# Nanobody substitutions against a TonB family protein from Erwinia aphidicola

Target sequence: MLCFVILLIFSSSSIAQTNTITYPPRAERLRITGYVEMTYDIDKSGKVDSLIITDSYPHGVFEAAVKKSAKNWVFEPDNPRRVTKQRVFFK

Starting nanobody, numbered sequentially like the target: QVQLQESGGGLVQSGGSLRLSCAASRNIISSFNFGWYRQAPGNQRELVASILSGGSTNYVDSVKGRFTISRDIAENTVYLQMNSLNPEDTAVYYCKGFIWRLNDDEDYWGKGTQVTVSS

Predicted complex (target, then binder):
């Protein structure tokens, strides 16, 4: 069985890395759409740190998927920064 | 550690109104998410309304149009305005404060306040 995966591509000039978020299977089956909004740091190693979800719709549906997926995101190293607002859509 | 204290419960006649308050022990109203839950005897605790730190609100269908969740950052308090109450709203109401973090979520519960709606 093929899992449905939403591709969110965070372009980098030096790394061919695709950062993704897995659509929750129950939400996908029920055709529930929505969004999650977050803030986070990217550390010197290119990993996500200090992530906080600040808004979402519907409440309680997509937040766990974002947190679980964000643990595996990789960005370019040696460019630490804060992402102060990012919204991701589930369609 | 965060402590939450509910107040404003009591006995009210059907059709009446109550406003519940949830006071937080630390200044967290702008950074945490909050929810009101209720539990009637013999039932599981259920979500009633929620407000996220970004400002969005959500309500279960049975209370839409009758209940309003709000917050006052300066007073460090979250409210539930309950209008057009009926006996089915009788329950202990609990405040929950929570935040979704990458590795550890935080949630805190109040001790609850009784709401009783008489016919």
């Amino acid at each position: 069985m093929l899992c449905f995966v939403i591709l969110l591509i965070f372009s980098s000039s030096s790394i061919a890395q695709t950062n993704t978020i897995t659509y929750p299977p129950r939400a996908e089956r029920l055709r529930i759409t929505g969004y999650v909004e977050m803030t986070y740091d990217i550390d010197k190693s290119g990993k996500v740190d200090s992530l906080i979800i600040t808004d979402s719709y519907p409440h309680g549906v997509f937040e766990a998927a974002v947190k679980k997926s964000a643990k595996n995101w990789v960005f370019e190293p040696d460019n630490p920064r804060r992402v102060t607002k990012q919204r991701v859509f589930f369609k | 550690q965060v402590q939450l204290q509910e107040s404003g419960g009591g006995l009210v006649q059907s059709g009446g109104s109550l406003r519940l308050s949830c006071a937080a022990s630390r200044n967290i109203i702008s950074s945490f998410n909050f929810g009101w839950y209720r539990q009637a005897p013999g039932n599981q605790r259920e979500l009633v309304a929620s407000i996220l730190s970004g400002g969005s609100t959500n309500y279960v269908d049975s209370v839409k149009g009758r209940f309003t969740i709000s917050r006052d950052i300066a007073e460090n308090t979250v409210y539930l305005q309950m209008n057009s109450l009926n006996p089915e709203d009788t329950a202990v109401y609990y405040c929950k404060g929570f935040i979704w973090r990458l590795n550890d979520d935080e949630d805190y519960w109040g001790k609850g306040t009784q709401v009783t709606v008489s016919s």

All structures and binding outcomes here come from computation, not from experimental measurement.

## 1. R101D

Binder R101, in CDR3, grazes target L51, I52 and K67. How does R101D compare with the starting design, our first reference?

It is a poorer predicted binder, with no reliable pose. Aspartate might seem suited to target K67, and such faint contacts do not explain the loss.

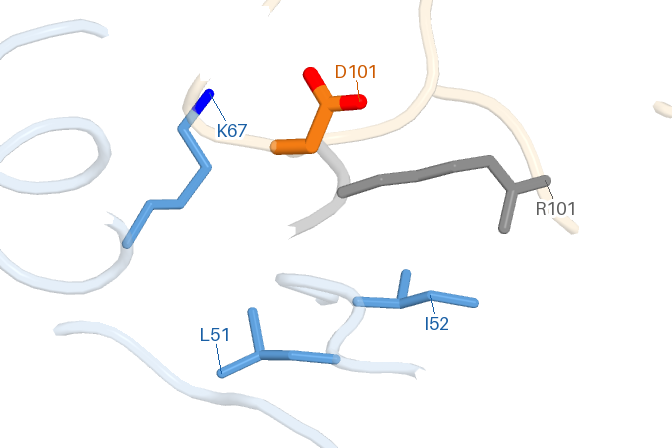
R101D overlaid on the reference pose near target L51, I52 and K67, with the old side chain gray, the new orange and the target blue. Only one of the repeated predictions is pictured each time, with dashes for its possible hydrogen bonds; some don't hold up in repeat predictions, and the text doesn't count them.

## 2. G54Y

In CDR2, binder G54 forms a backbone-to-backbone hydrogen bond with target strand residue T54. What does G54Y do?

The predicted effect is negative, and the placement becomes uncertain. With the backbones so close, there may be no room for a ring.

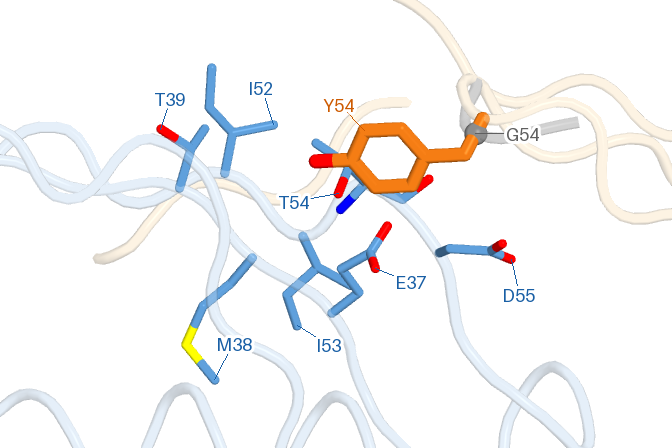
G54Y overlaid on the reference pose near target E37, T54 and D55.

## 3. L52F+S53T

Binder L52 rests against target D55, S56 and H59, while binder S53 hydrogen-bonds to the target T54 backbone. How does CDR2 take L52F+S53T?

This mutant is predicted to bind more weakly and has no dependable pose. A rigid phenylalanine may fit badly, but either substitution could be responsible.

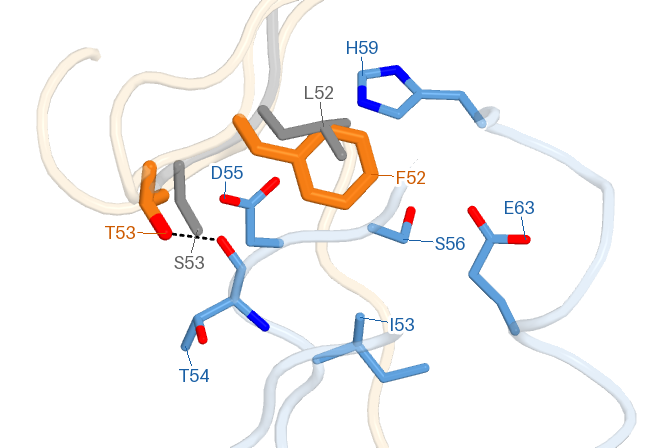
L52F+S53T beside target T54, D55, S56 and H59.

## 4. W100N

Binder W100, in CDR3, pairs backbones with target I53 and lies against that residue and helix residue E63. What follows from W100N?

Predicted affinity falls, and no clear binding mode emerges. Asparagine could still make the backbone bond, so the broad tryptophan ring probably matters.

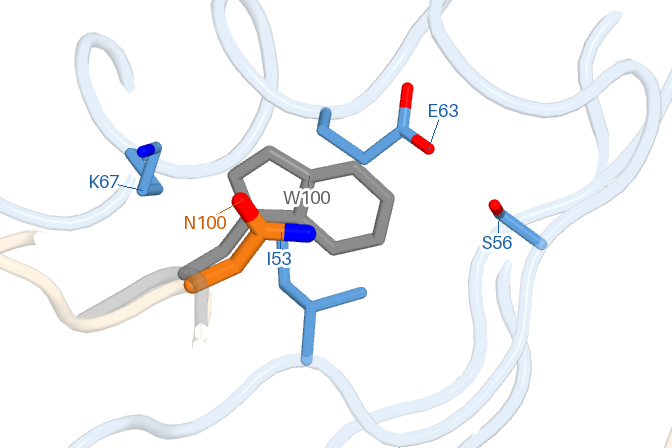
W100N beside target I53 and E63.

## 5. S56V

Binder S56, in CDR2, hydrogen-bonds to target D55 and H59. What is the effect of S56V?

It is predicted to be deleterious, leaving the complex poorly defined. Valine lacks a hydroxyl, which likely deprives these polar target residues of a partner.

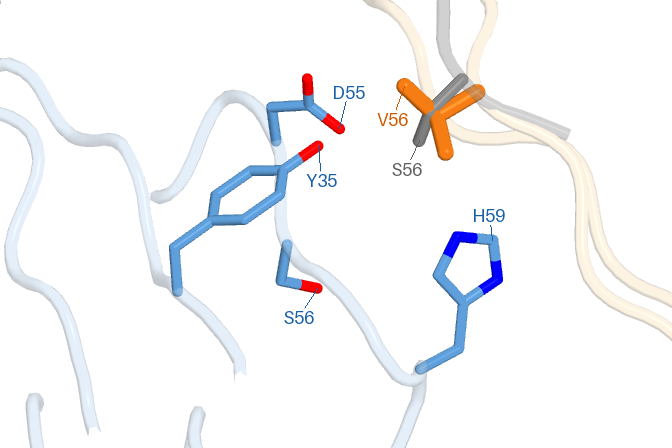
S56V beside target D55 and H59.

## 6. S56D+L102D

Binder S56 bonds to target D55 and H59. Binder L102, in CDR3, nestles among target V48, L51, A70 and K71 and pairs backbones with L51. How does S56D+L102D fare?

It is a poorer predicted binder, without a settled pose. One aspartate may repel target D55 and the other may put charge in a largely nonpolar patch; their effects cannot be separated.

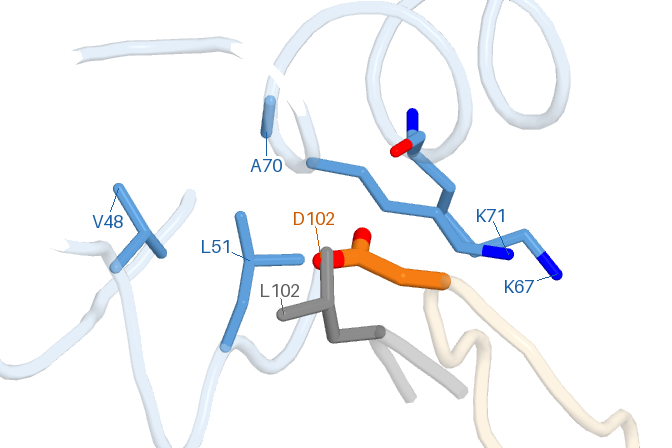
L102D overlaid on the reference pose near target V48, L51, A70 and K71.

## 7. G54D

Binder G54 holds target T54 through its backbone. What happens with G54D?

Predicted affinity falls, and the pose is unreliable. As with tyrosine, crowding is plausible, and nearby target E37 and D55 could add charge repulsion.

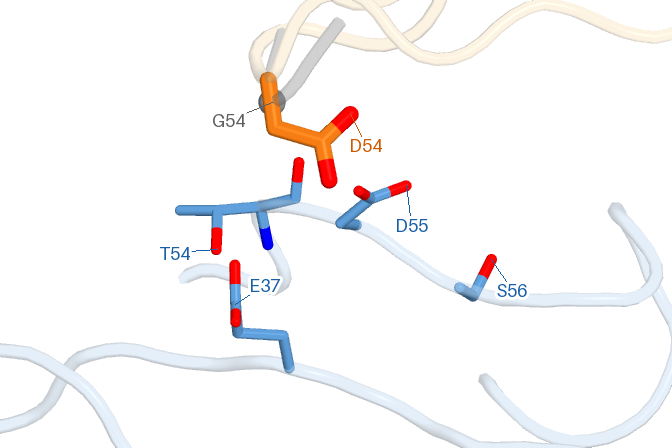
G54D overlaid on the reference pose near target E37, T54 and D55.

## 8. D105N

Binder D105, in CDR3, forms a salt bridge with target helix residue K67. What does D105N change?

The mutant is predicted to bind more weakly and cannot be placed with confidence. Asparagine is similar in shape but neutral, suggesting that the charge is what counts.

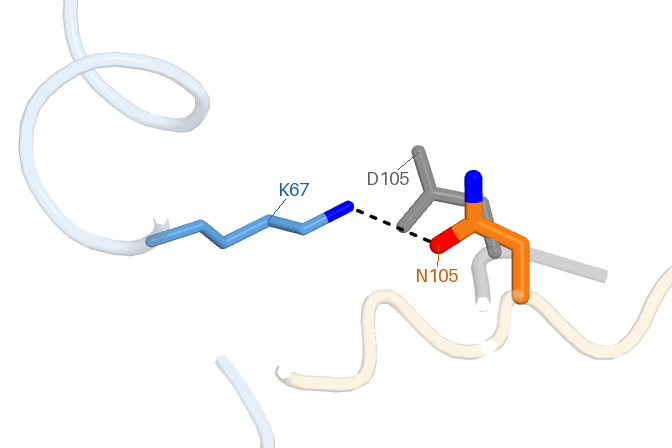
D105N beside target K67.

## 9. N33V

Binder N33, in CDR1, only brushes target I53. How does N33V affect the design?

The predicted effect is negative, with no convincing pose. So light a contact offers little explanation; asparagine may help shape the binder's own loops.

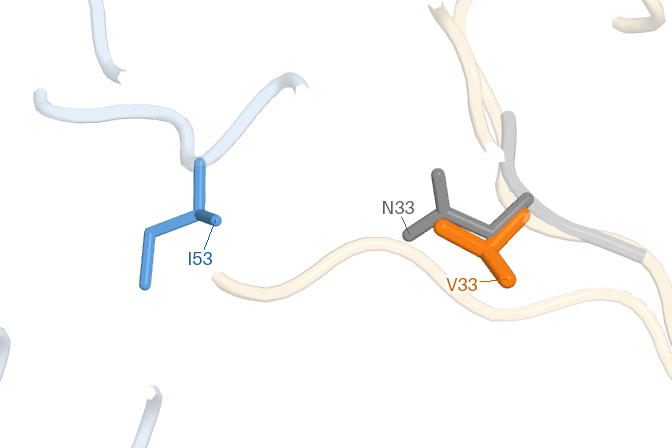
N33V overlaid on the reference pose near target I53.

## 10. L52H

Binder L52 sits against target D55, S56 and H59. What comes of L52H?

It is predicted to be deleterious, and the docking is uncertain. Both mutants with a ring here fare worse, hinting that a nonaromatic chain fits more easily.

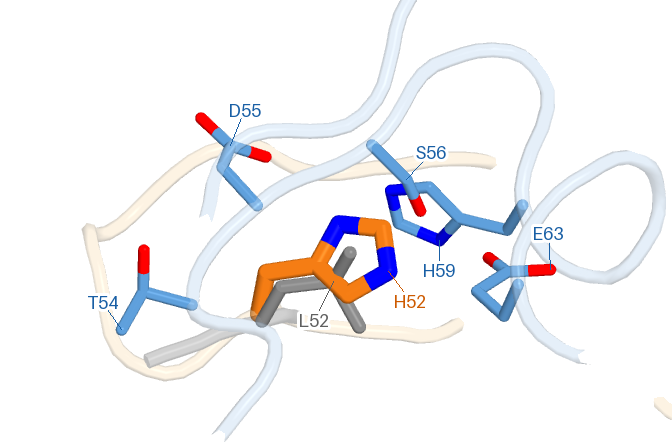
L52H overlaid on the reference pose near target D55, S56 and H59.

## 11. T57S

Binder T57, in CDR2, has marginal contact with target loop residue H59. How does T57S compare?

It is a better predicted binder and becomes the reference. Serine still only skims H59, and binder L102 loses its contact with target A70, so the contacts do not account for the gain.

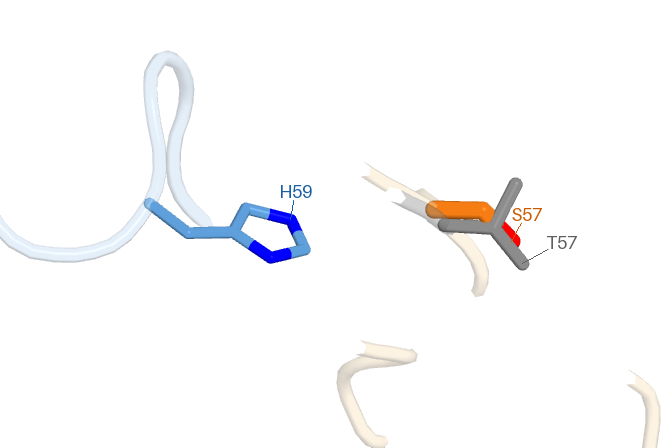
T57S beside target H59.

## 12. S53I

Binder S53 hydrogen-bonds to the backbone of target T54. What does S53I bring?

Predicted affinity rises sharply, and the reference now carries T57S+S53I. Isoleucine packs against T54, and their backbones hydrogen-bond. Its branched, nonpolar side chain favors extended conformations and may brace this strand pairing.

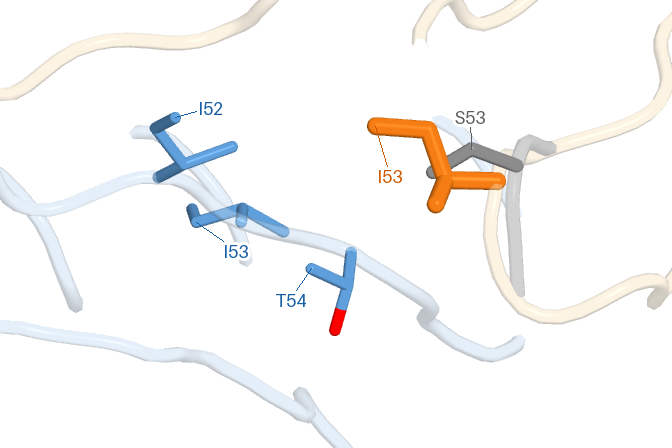
S53I beside target I52, I53 and T54.

## 13. G54A+F98W

Binder G54 pairs backbones with target T54, while binder F98, in CDR3, has no consistent target contact. What does G54A+F98W do?

The pair is predicted to be neutral and is not kept. Alanine retains the backbone bond and adds contact with target T54 and D55; tryptophan finds no stable partner. A methyl group seems to fit at 54, though opposing effects could cancel.

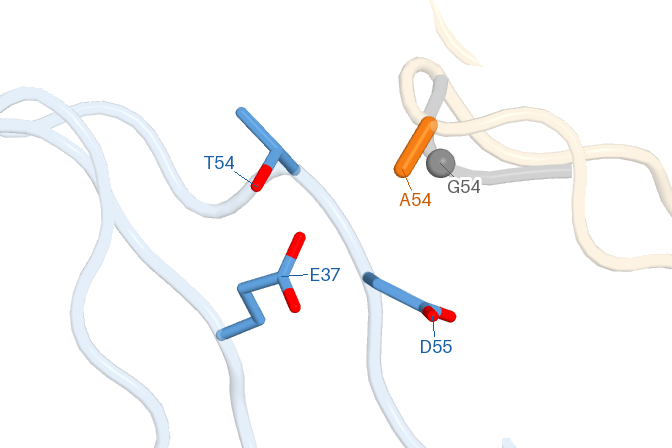
G54A beside target E37, T54 and D55.

## 14. S50L

Binder S50, in CDR2, hydrogen-bonds to target H59. How does S50L fare?

This is a much poorer predicted binder, lacking a trustworthy pose. Leucine cannot form that side-chain bond, and its bulk may crowd the histidine.

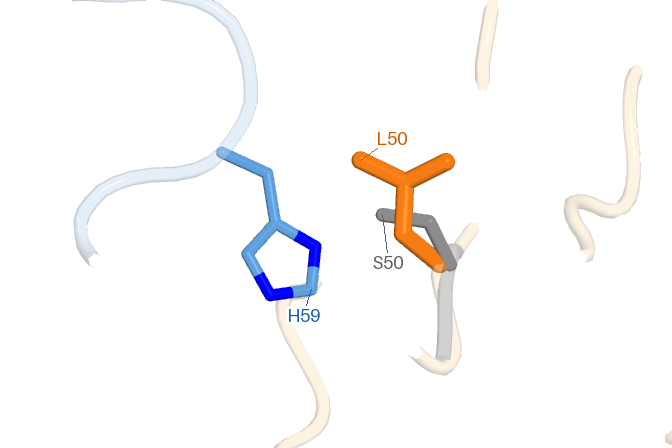
S50L overlaid on the reference pose near target H59.

## 15. I51K+I53Y

In CDR2, binder I51 grazes target H59, and binder I53 packs against and pairs backbones with target T54. What results from I51K+I53Y?

Predicted affinity falls. Tyrosine still touches T54 but loses the backbone bond, lysine only brushes H59, and binder L102 gains contact with target K67. Weaker strand pairing is a possible cause, although lysine could also disturb the binder's fold.

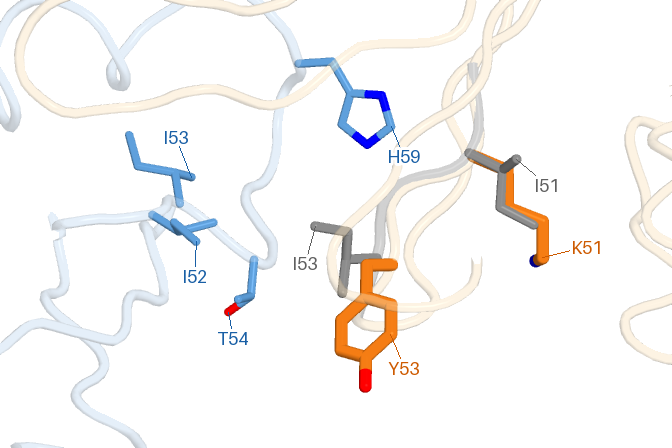
I51K+I53Y beside target I52, I53, T54 and H59.

## 16. L52K+G54A

Binder L52 contacts target D55, S56 and H59, and binder G54 pairs backbones with target T54. What is the effect of L52K+G54A?

The mutant is predicted to bind more tightly, and both substitutions join the reference. Lysine lies against target D55, where its charge may help, though no salt bridge is seen. Alanine keeps the backbone bond and packs against T54.

Target H59 changes partners: it loses its hydrogen bonds to binder S50 and S56 and instead meets binder F98 and framework residue L47. Binder N58 moves from H59 to target Y57. Neither substitution is tested alone, so the credit belongs to the pair.

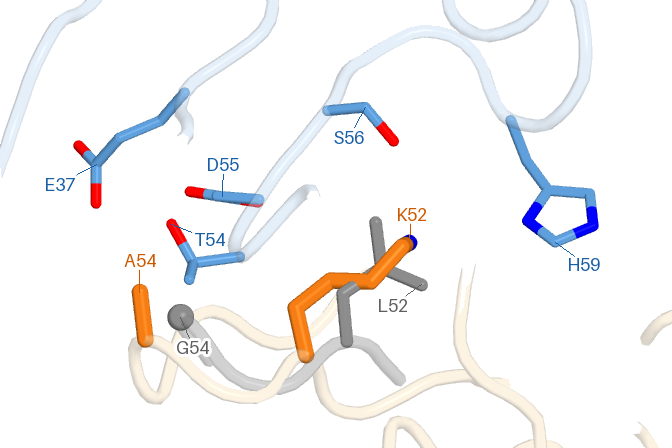
L52K+G54A beside target T54, D55, S56 and H59.

## 17. F98S

Binder F98 now rests against target H59. What happens with F98S?

The predicted effect is strongly negative. Serine makes no lasting target contact, and new hydrogen bonds from binder N33 to the target I53 backbone and from binder Y37 to H59 do not compensate. The aromatic ring probably supports H59, and perhaps CDR3 itself.

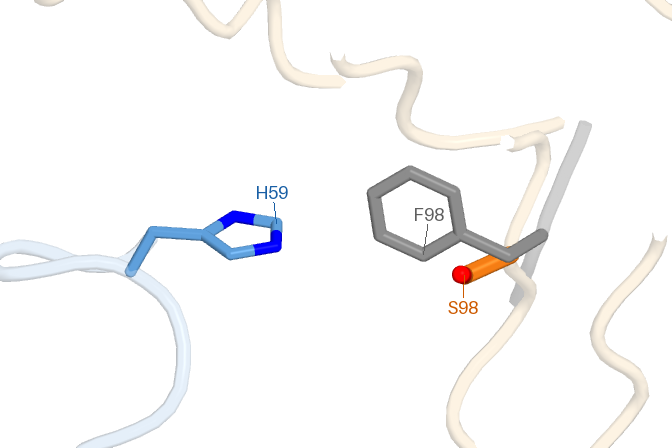
F98S beside target H59.

## What the predictions favor

The best design carries L52K+S53I+G54A+T57S. It is a far better predicted binder than the start, with a confidently modelled interface.

Final sequence: QVQLQESGGGLVQSGGSLRLSCAASRNIISSFNFGWYRQAPGNQRELVASIKIAGSSNYVDSVKGRFTISRDIAENTVYLQMNSLNPEDTAVYYCKGFIWRLNDDEDYWGKGTQVTVSS

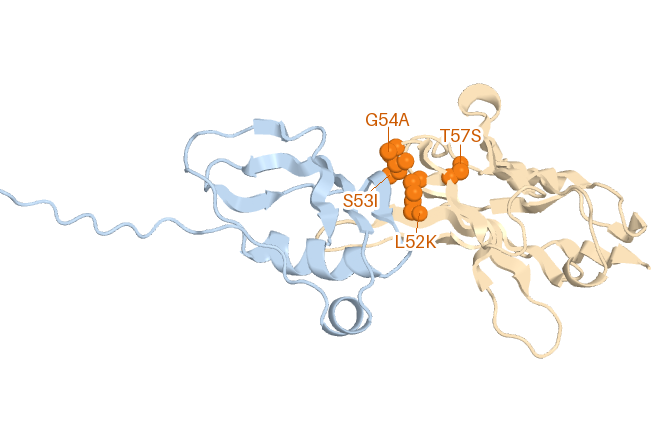
The final complex, with the target pale blue, the binder pale orange and the side chains that differ from the start as orange spheres.

The predictions favor a binder that pairs backbones with target L51, I53 and T54. In CDR2, this goes with branched, nonpolar isoleucine at binder 53 and a tiny residue, glycine or alanine, at 54. Target D55 is met by the hydroxyl of binder S56 and by binder K52, the latter favored together with A54. Serine is preferred to threonine at binder 57, for unclear reasons.

In CDR3, the favored side chains are aromatic F98 against target H59, nonpolar I99 against target I52, broad W100 over target I53, H59 and E63, nonpolar L102 among target V48, L51 and K71, and acidic D105 opposite target K67.

The predictions argue against bulk at binder 50, large or acidic residues at 54, valine at 56, small polar residues at 98 or 100, and loss of the charge at 105. Rings at binder 52 also look unfavorable, while the evidence against aspartate at 56 or 102 and against I51K or I53Y comes only from double mutants. Binder N33 and R101 are best retained, despite their faint contacts in the starting design.